Scientist: The target is a bacterial stress-response A/B barrel domain-containing protein, with a site spanning helices and strands.

Target sequence: MFRHVVMFWWKPGVSDAQIAAVSTGLASLPGQIGEIQRYEHGSDLGVGGDNADYVLLADFKNFDEWHIYATHEAHVEVLETSIRPILERIERIQYDVT

Starting nanobody: QVQLVESGGGLVQAGGSLRLSCAASRSIDDRLVIGWYRQAPGKQRELVADIYGNGRRFYADSVKGRFTIARDNAKNTAYLQMNSLKPEDTAVYYCNARSEDLLDDELWGQGTQVTVSS

Predicted structure:
């Protein structure tokens, strides 16, 4: 299993409605992109003061299926309309889950 | 700014081979994804192949086993080796570079014509 994990930090002054738009957009993707095996996302709970603001965890069968997701027009649409306008920092990792 | 220049296009008979080159004006670091796209007349631009900084490659189904993408970061160049060419491979081929980061813009070359005669 190919696992993709992303952490987001939002710009100062981002509204709850803007974050809700991210969540709604991401939630729509499993119905549009059949390669998605696991797709979990949400806001940080605030336990640590220096934590990321938001996380996405996505699983795919392999690299090729992740690549289809990464370049899919529905995914790009969510990135450009909902995420990019409010994003300050992003960190990501991919690893194999056996 | 990084500029991309394609070369190696031309006219070839079916079954023949061509090697496309994509030269970058500045250093290509390993965070960049380098790709080749093509556009035939009256069709939308389509992905042909990508190569990631770690050497992982993706190929469109229509070219698997016939085309090979490679990169040489020391020469700031990426290559597309095209073997067993078919008339349906006729298109303008574009080199593309993009960051794995969501915030970076894509870079495109101006394209090189590949024509495969039957």
């Amino acid at each position: 299993m190919f696992r993709h994990v992303v952490m987001f930090w939002w710009k100062p002054g981002v509204s709850d409605a803007q974050i809700a738009a991210v969540s709604t957009g991401l939630a729509s993707l499993p119905g549009q992109i059949g390669e998605i095996q696991r797709y979990e996302h949400g806001s940080d709970l605030g336990v640590g003061g220096d934590n990321a603001d938001y996380v996405l965890l996505a699983d795919f069968k392999n690299f090729d299926e992740w690549h289809i997701y990464a370049t899919h027009e529905a995914h790009v649409e969510v990135l450009e309309t909902s995420i990019r306008p409010i994003l300050e920092r992003i960190e990501r990792i991919q690893y194999d889950v056996t | 700014q990084v500029q991309l220049v394609e070369s190696g296009g031309g006219l070839v008979q079916a079954g023949g081979s061509l090697r496309l080159s994509c030269a970058a004006s500045r250093s290509i670091d390993d965070r960049l994804v380098i790709g080749w796209y093509r556009q035939a007349p009256g069709k939308q631009r389509e992905l042909v192949a990508d190569i990631y900084g770690n050497g992982r490659r993706f190929y469109a189904d229509s070219v698997k086993g016939r085309f090979t993408i490679a990169r040489d970061n020391a020469k700031n160049t990426a290559y597309l080796q095209m073997n067993s060419l078919k008339p349906e491979d006729t298109a303008v081929y574009y080199c593309n570079a993009r960051s794995e980061d969501l915030l970076d813009d894509e870079l495109w070359g101006q394209g090189t014509q590949v024509t495969v005669s039957s």

How do they meet?

Colleague: All structures and outcomes here are computed predictions, not measurements. With each chain numbered sequentially, the binder's CDR2 residues D50, Y52, R56 and F58 cover the target helix bearing F63, W66 and H67. In CDR3, E100 and D101 meet target R92, while L102 and L103 lie against L79, R84, L87 and I90.

Scientist: True or false: the replacement E100Q weakens predicted binding.

Colleague: False, it strengthens it. The glutamate's backbone hydrogen-bonds to target R92; glutamine instead rests against R92 and hydrogen-bonds to Q94, so a neutral amide seems to suit this strand. Binder L103 also gains contact with target L79. This becomes the working design.

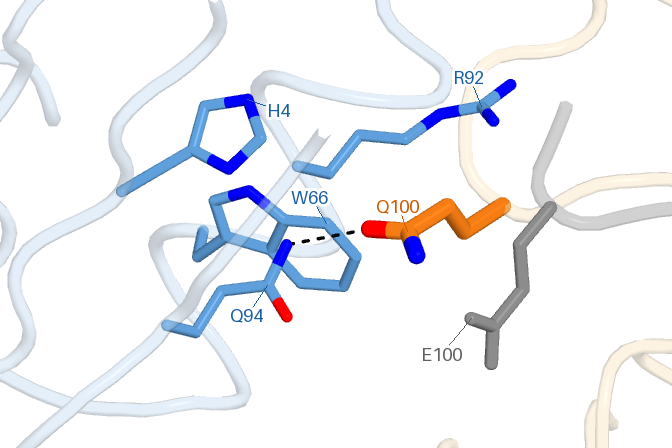
E100Q near target H4, W66, R92 and Q94, with the old side chain gray, the new orange and target residues blue. The close-ups each come from a single predicted structure, whose polar contacts are dashed; only those that persist from model to model count as bonds in the text.

Scientist: Which way does predicted binding move with D30S?

Colleague: It stays about flat. Neither side chain at this CDR1 position steadily touches the target. Elsewhere, binder D104 gains a salt bridge to target R92, while F58 loses target D64 and I68. D30 stays.

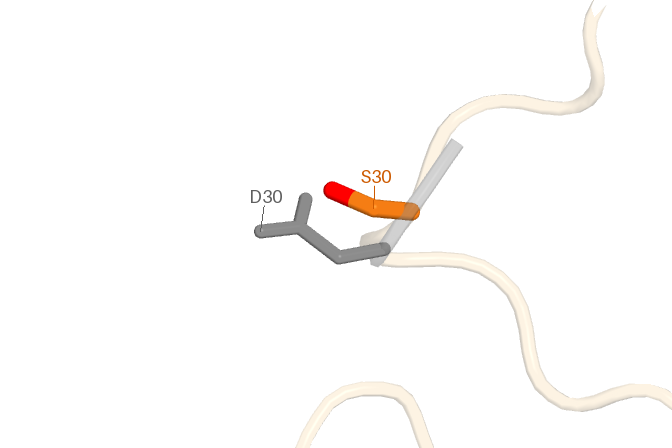
D30S in the binder.

Scientist: Does modelled binding rise after D50R/Y52F?

Colleague: No, it falls sharply, and the variant cannot be placed reliably. D50 hydrogen-bonds to target H67, and Y52 lies against F63, W66 and H67. A long cation replacing a short acid may disrupt that patch, but the lost tyrosine hydroxyl could matter too. Both replacements are dropped.

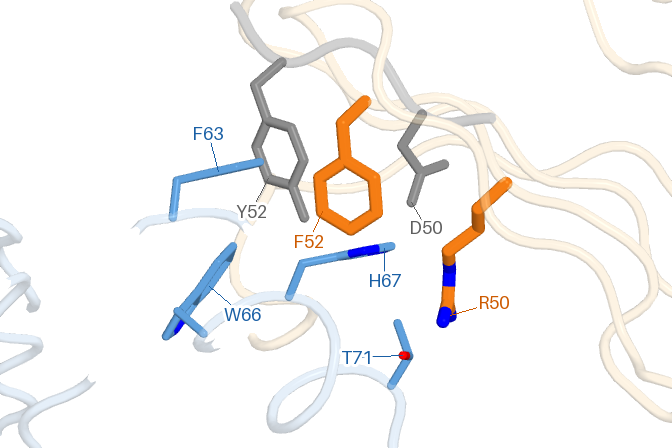
D50R/Y52F near target F63, W66, H67 and T71.

Scientist: Is L103G predicted to bind more tightly than the working design?

Colleague: No, far less tightly, so leucine stays. It nestles against target L79, R84 and L87, its backbone hydrogen-bonding to R84. Glycine yields no dependable pose, plausibly because it removes hydrophobic bulk and loosens the loop.

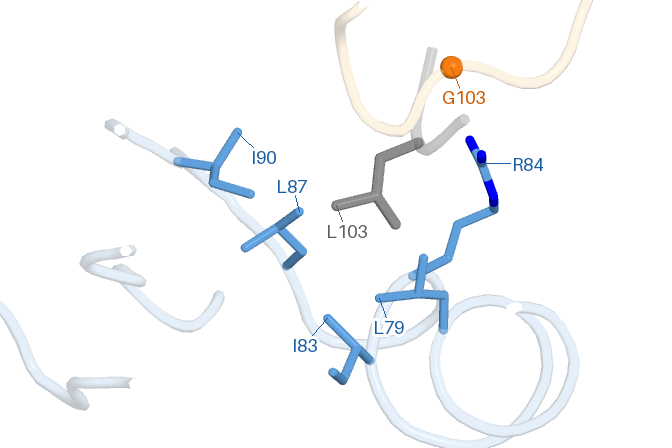
L103G near target L79, I83, R84, L87 and I90.

Scientist: True or false: Y52W changes computed binding very little.

Colleague: False; it deteriorates. Tryptophan touches the same target F63, W66 and H67, but binder F58 loses target D64 and I68, although D104 gains the R92 salt bridge. The larger ring may shift the fit. Tyrosine stays.

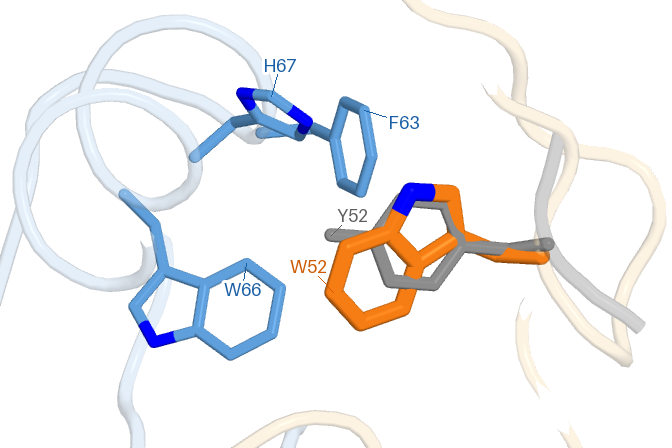
Y52W near target F63, W66 and H67.

Scientist: Claim: D50T/Q100W is a better predicted binder. Agree or disagree?

Colleague: Disagree; it is far worse and is discarded. The original residues hydrogen-bond to target H67 and Q94, and the variant has no trustworthy placement. Disturbing either bond could hurt; this round cannot separate them.

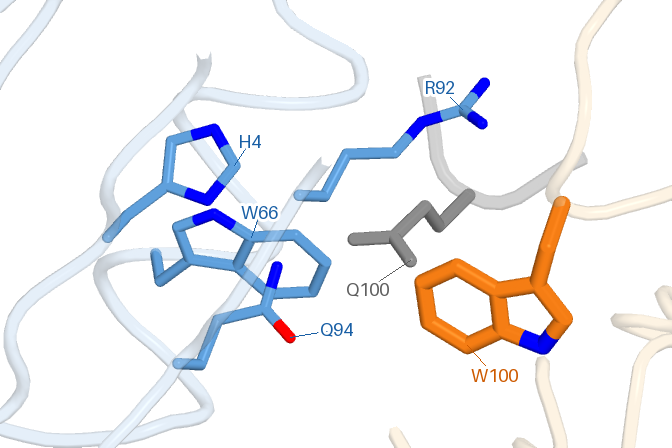
Q100W laid onto the earlier pose, near target H4, W66, R92 and Q94.

Scientist: True or false: D101N/L102I is expected to weaken binding.

Colleague: False; it barely shifts, and neither is kept. Neutral N101 gives up the salt bridge to target R92, while I102 retains the backbone bond to R84 and adds packing against L79, L87 and I90. Binder Y52 gains a hydrogen bond, but Q100 and L103 lose theirs. Gains and losses may cancel.

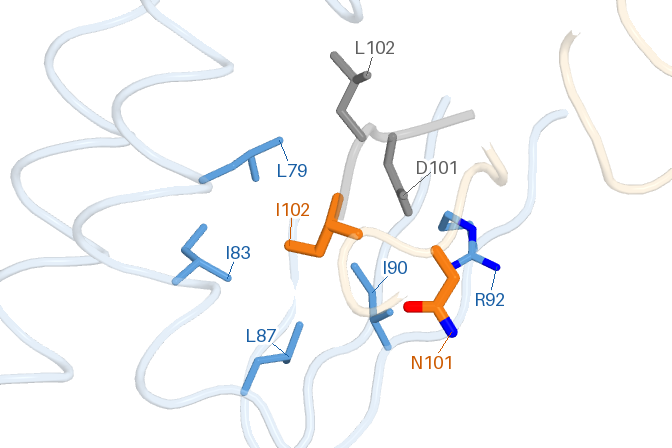
D101N/L102I near target L79, I83, L87, I90 and R92, with the old binder laid onto the new pose.

Scientist: Where does R56E/F58A take predicted binding?

Colleague: Upward, and both are carried forward. Binder position 56 leans on target F63 despite the charge reversal. Alanine keeps phenylalanine's contact with target H67 but loses D64 and I68. These contacts don't explain the gain, and neither replacement can be credited alone.

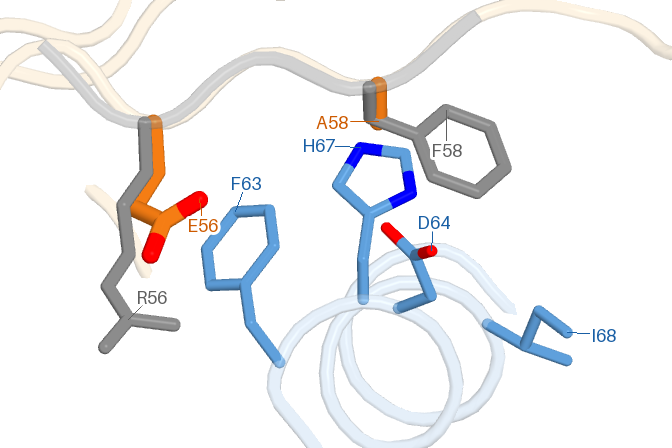
R56E/F58A near target F63, D64, H67 and I68.

Scientist: Does computed binding rise after L103Y/D105G?

Colleague: No, it falls, so the pair is dropped. Tyrosine keeps target L79 and the backbone bond to R84, but trades packing against I83, R84 and L87 for F8 and I90. Binder position 105, previously without steady contact, grazes R84. Either the ring's fit or glycine's flexibility could be responsible.

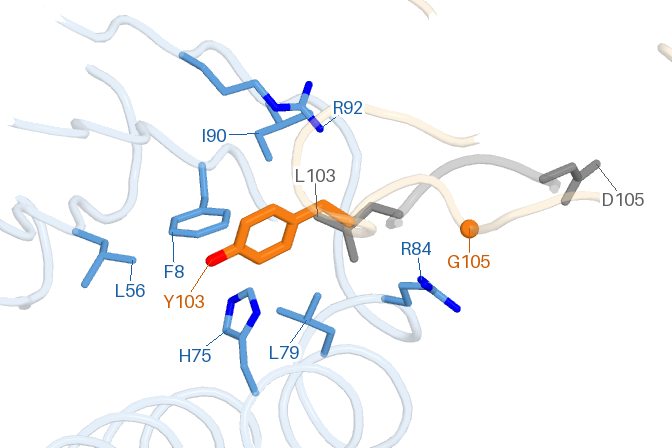
L103Y/D105G near target F8, L79, R84 and I90.

Scientist: Is L102Y modelled as binding more tightly than the working design?

Colleague: Yes, more tightly, and it is kept. The backbone bond to target R84 persists, and tyrosine adds contact with V76. Its longer, aromatic side chain probably covers nonpolar helix surface that leucine misses.

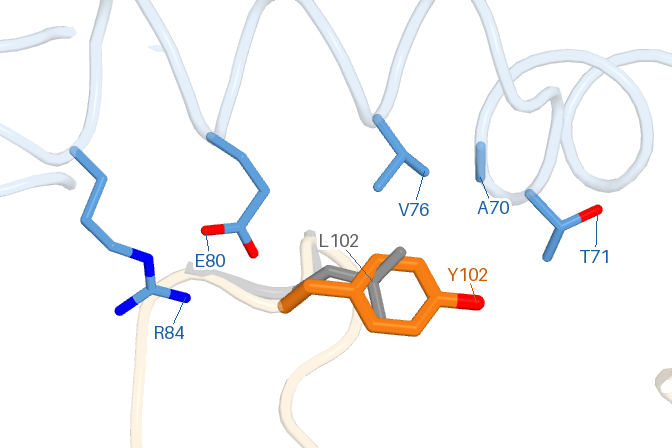
L102Y near target A70, T71, V76, E80 and R84.

Scientist: True or false: I34L changes predicted binding very little.

Colleague: True. Neither isomer at this CDR1 position makes lasting contact with the target, which may explain the indifference. I34 stays.

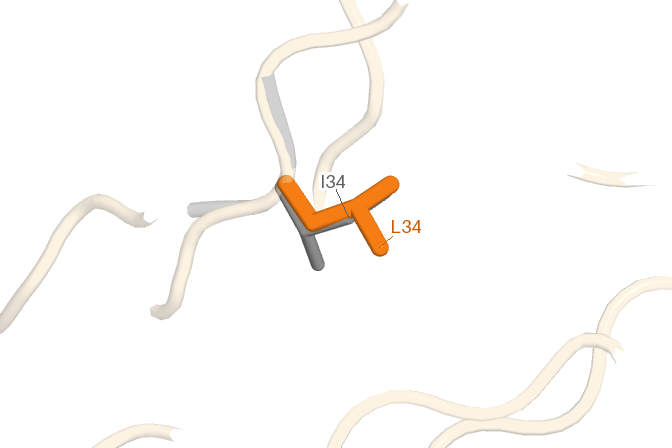
I34L in the binder.

Scientist: Claim: G53K/R57A improves on the working design's computed binding. Do you agree?

Colleague: I agree, and both are adopted. Binder position 53 has no steady contact before or after, and 57 only brushes target F63 and D64 either way. Binder D50 gains packing against target H67, so the benefit may be indirect, from either CDR2 replacement or both.

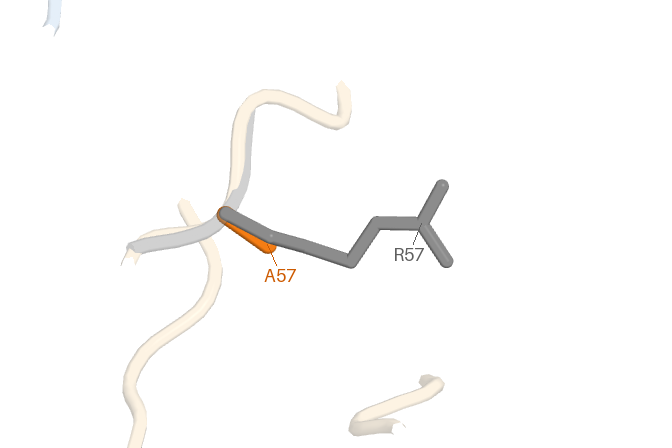
R57A in the binder.

Scientist: True or false: R31S makes a weaker predicted binder.

Colleague: False; there is little change, and R31 stays. Neither residue here in CDR1 holds onto the target. The salt bridge from binder D104 to target R92, by now present in the working design, disappears without evident cost.

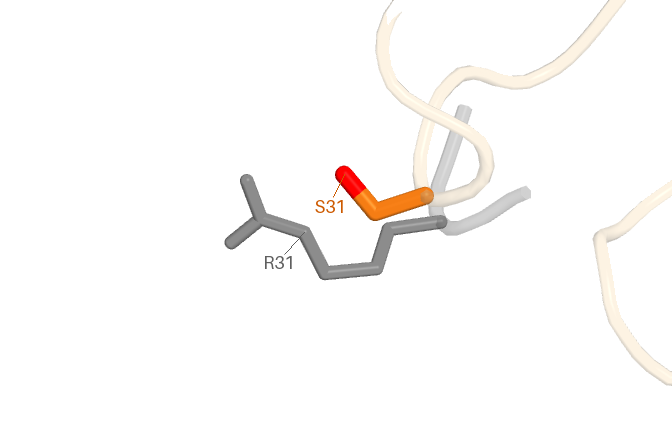
R31S in the binder.

Scientist: Which direction does modelled binding take with R98Y/L103W?

Colleague: Steeply downward; neither is kept. Binder position 98 loses its glancing touch on target T71. Tryptophan adds target I83 and I90 to leucine's contacts, but the backbone bond to R84 goes, as does D104's salt bridge. Its bulk may displace CDR3, though R98Y could also be responsible.

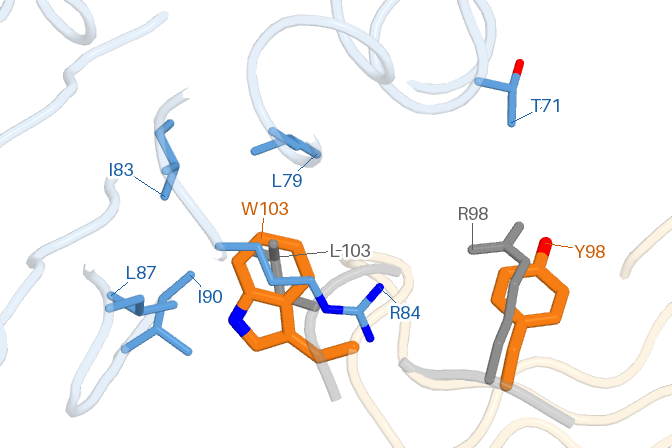
R98Y/L103W near target T71, L79, I83, R84, L87 and I90.

Scientist: Is binding expected to rise after D104G?

Colleague: No, it stays roughly level, and D104 remains. Glycine gives up the salt bridge to target R92 and merely skims R84. That bridge seems dispensable, perhaps because binder D101 also pairs with R92.

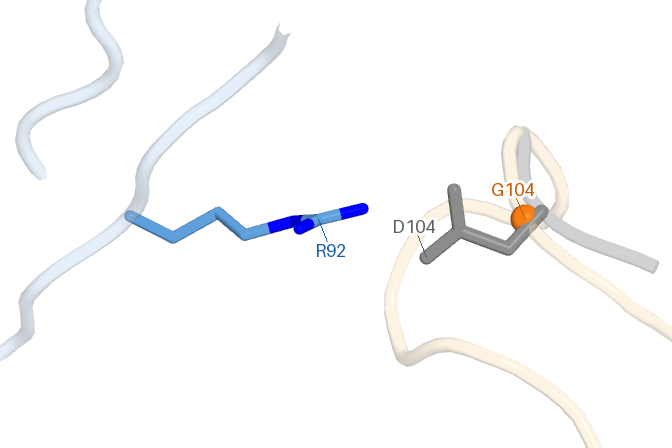
D104G near target R92.

Scientist: On the current working design, does D30S tighten predicted binding?

Colleague: No, it is about as tight, so D30 stays. Again, neither aspartate nor serine steadily engages the target.

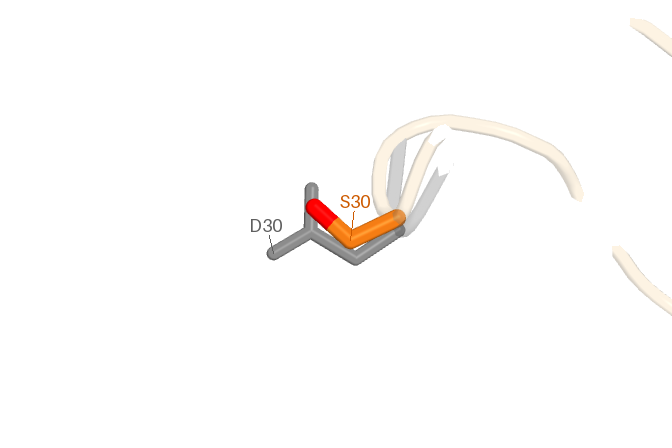
D30S in the binder.

Scientist: Which design is best overall?

Colleague: The one carrying G53K/R56E/R57A/F58A/E100Q/L102Y. It is predicted to bind far better than the start, with a confidently modelled interface.

Final sequence: QVQLVESGGGLVQAGGSLRLSCAASRSIDDRLVIGWYRQAPGKQRELVADIYKNGEAAYADSVKGRFTIARDNAKNTAYLQMNSLKPEDTAVYYCNARSQDYLDDELWGQGTQVTVSS

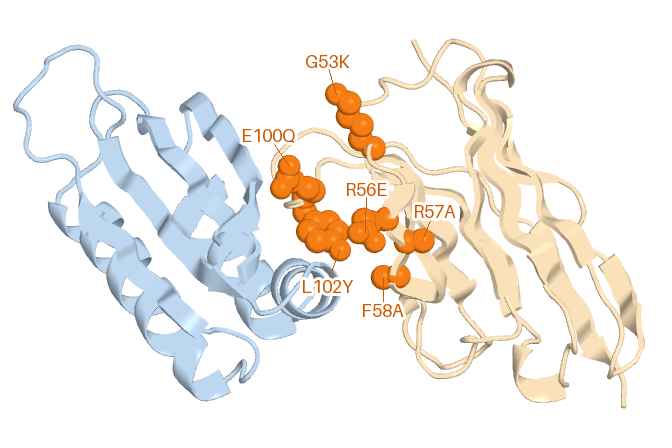
The final complex, with the target pale blue, the binder pale orange and changed side chains as orange spheres.

Scientist: What does this target want from a binder?

Colleague: The predictions favor two gripping regions. In CDR2, they favor a short acid at 50 for target H67 and tyrosine at 52 against F63, W66 and H67. R56E/F58A and G53K/R57A help as pairs, for unclear reasons.

In CDR3, they favor an amide at 100 for target Q94, tyrosine at 102 for V76, and leucine at 103 against L79 and L87, with the backbones of 102 and 103 bonded to R84. Acids at 101 and 104 pair with target R92, though neither appears essential, and the CDR1 replacements tried make little difference.

They disfavor tryptophan at 52 and glycine at 103. Replacing D50 or putting large aromatics at 100 or 103 also looks risky, though that evidence comes only from paired replacements.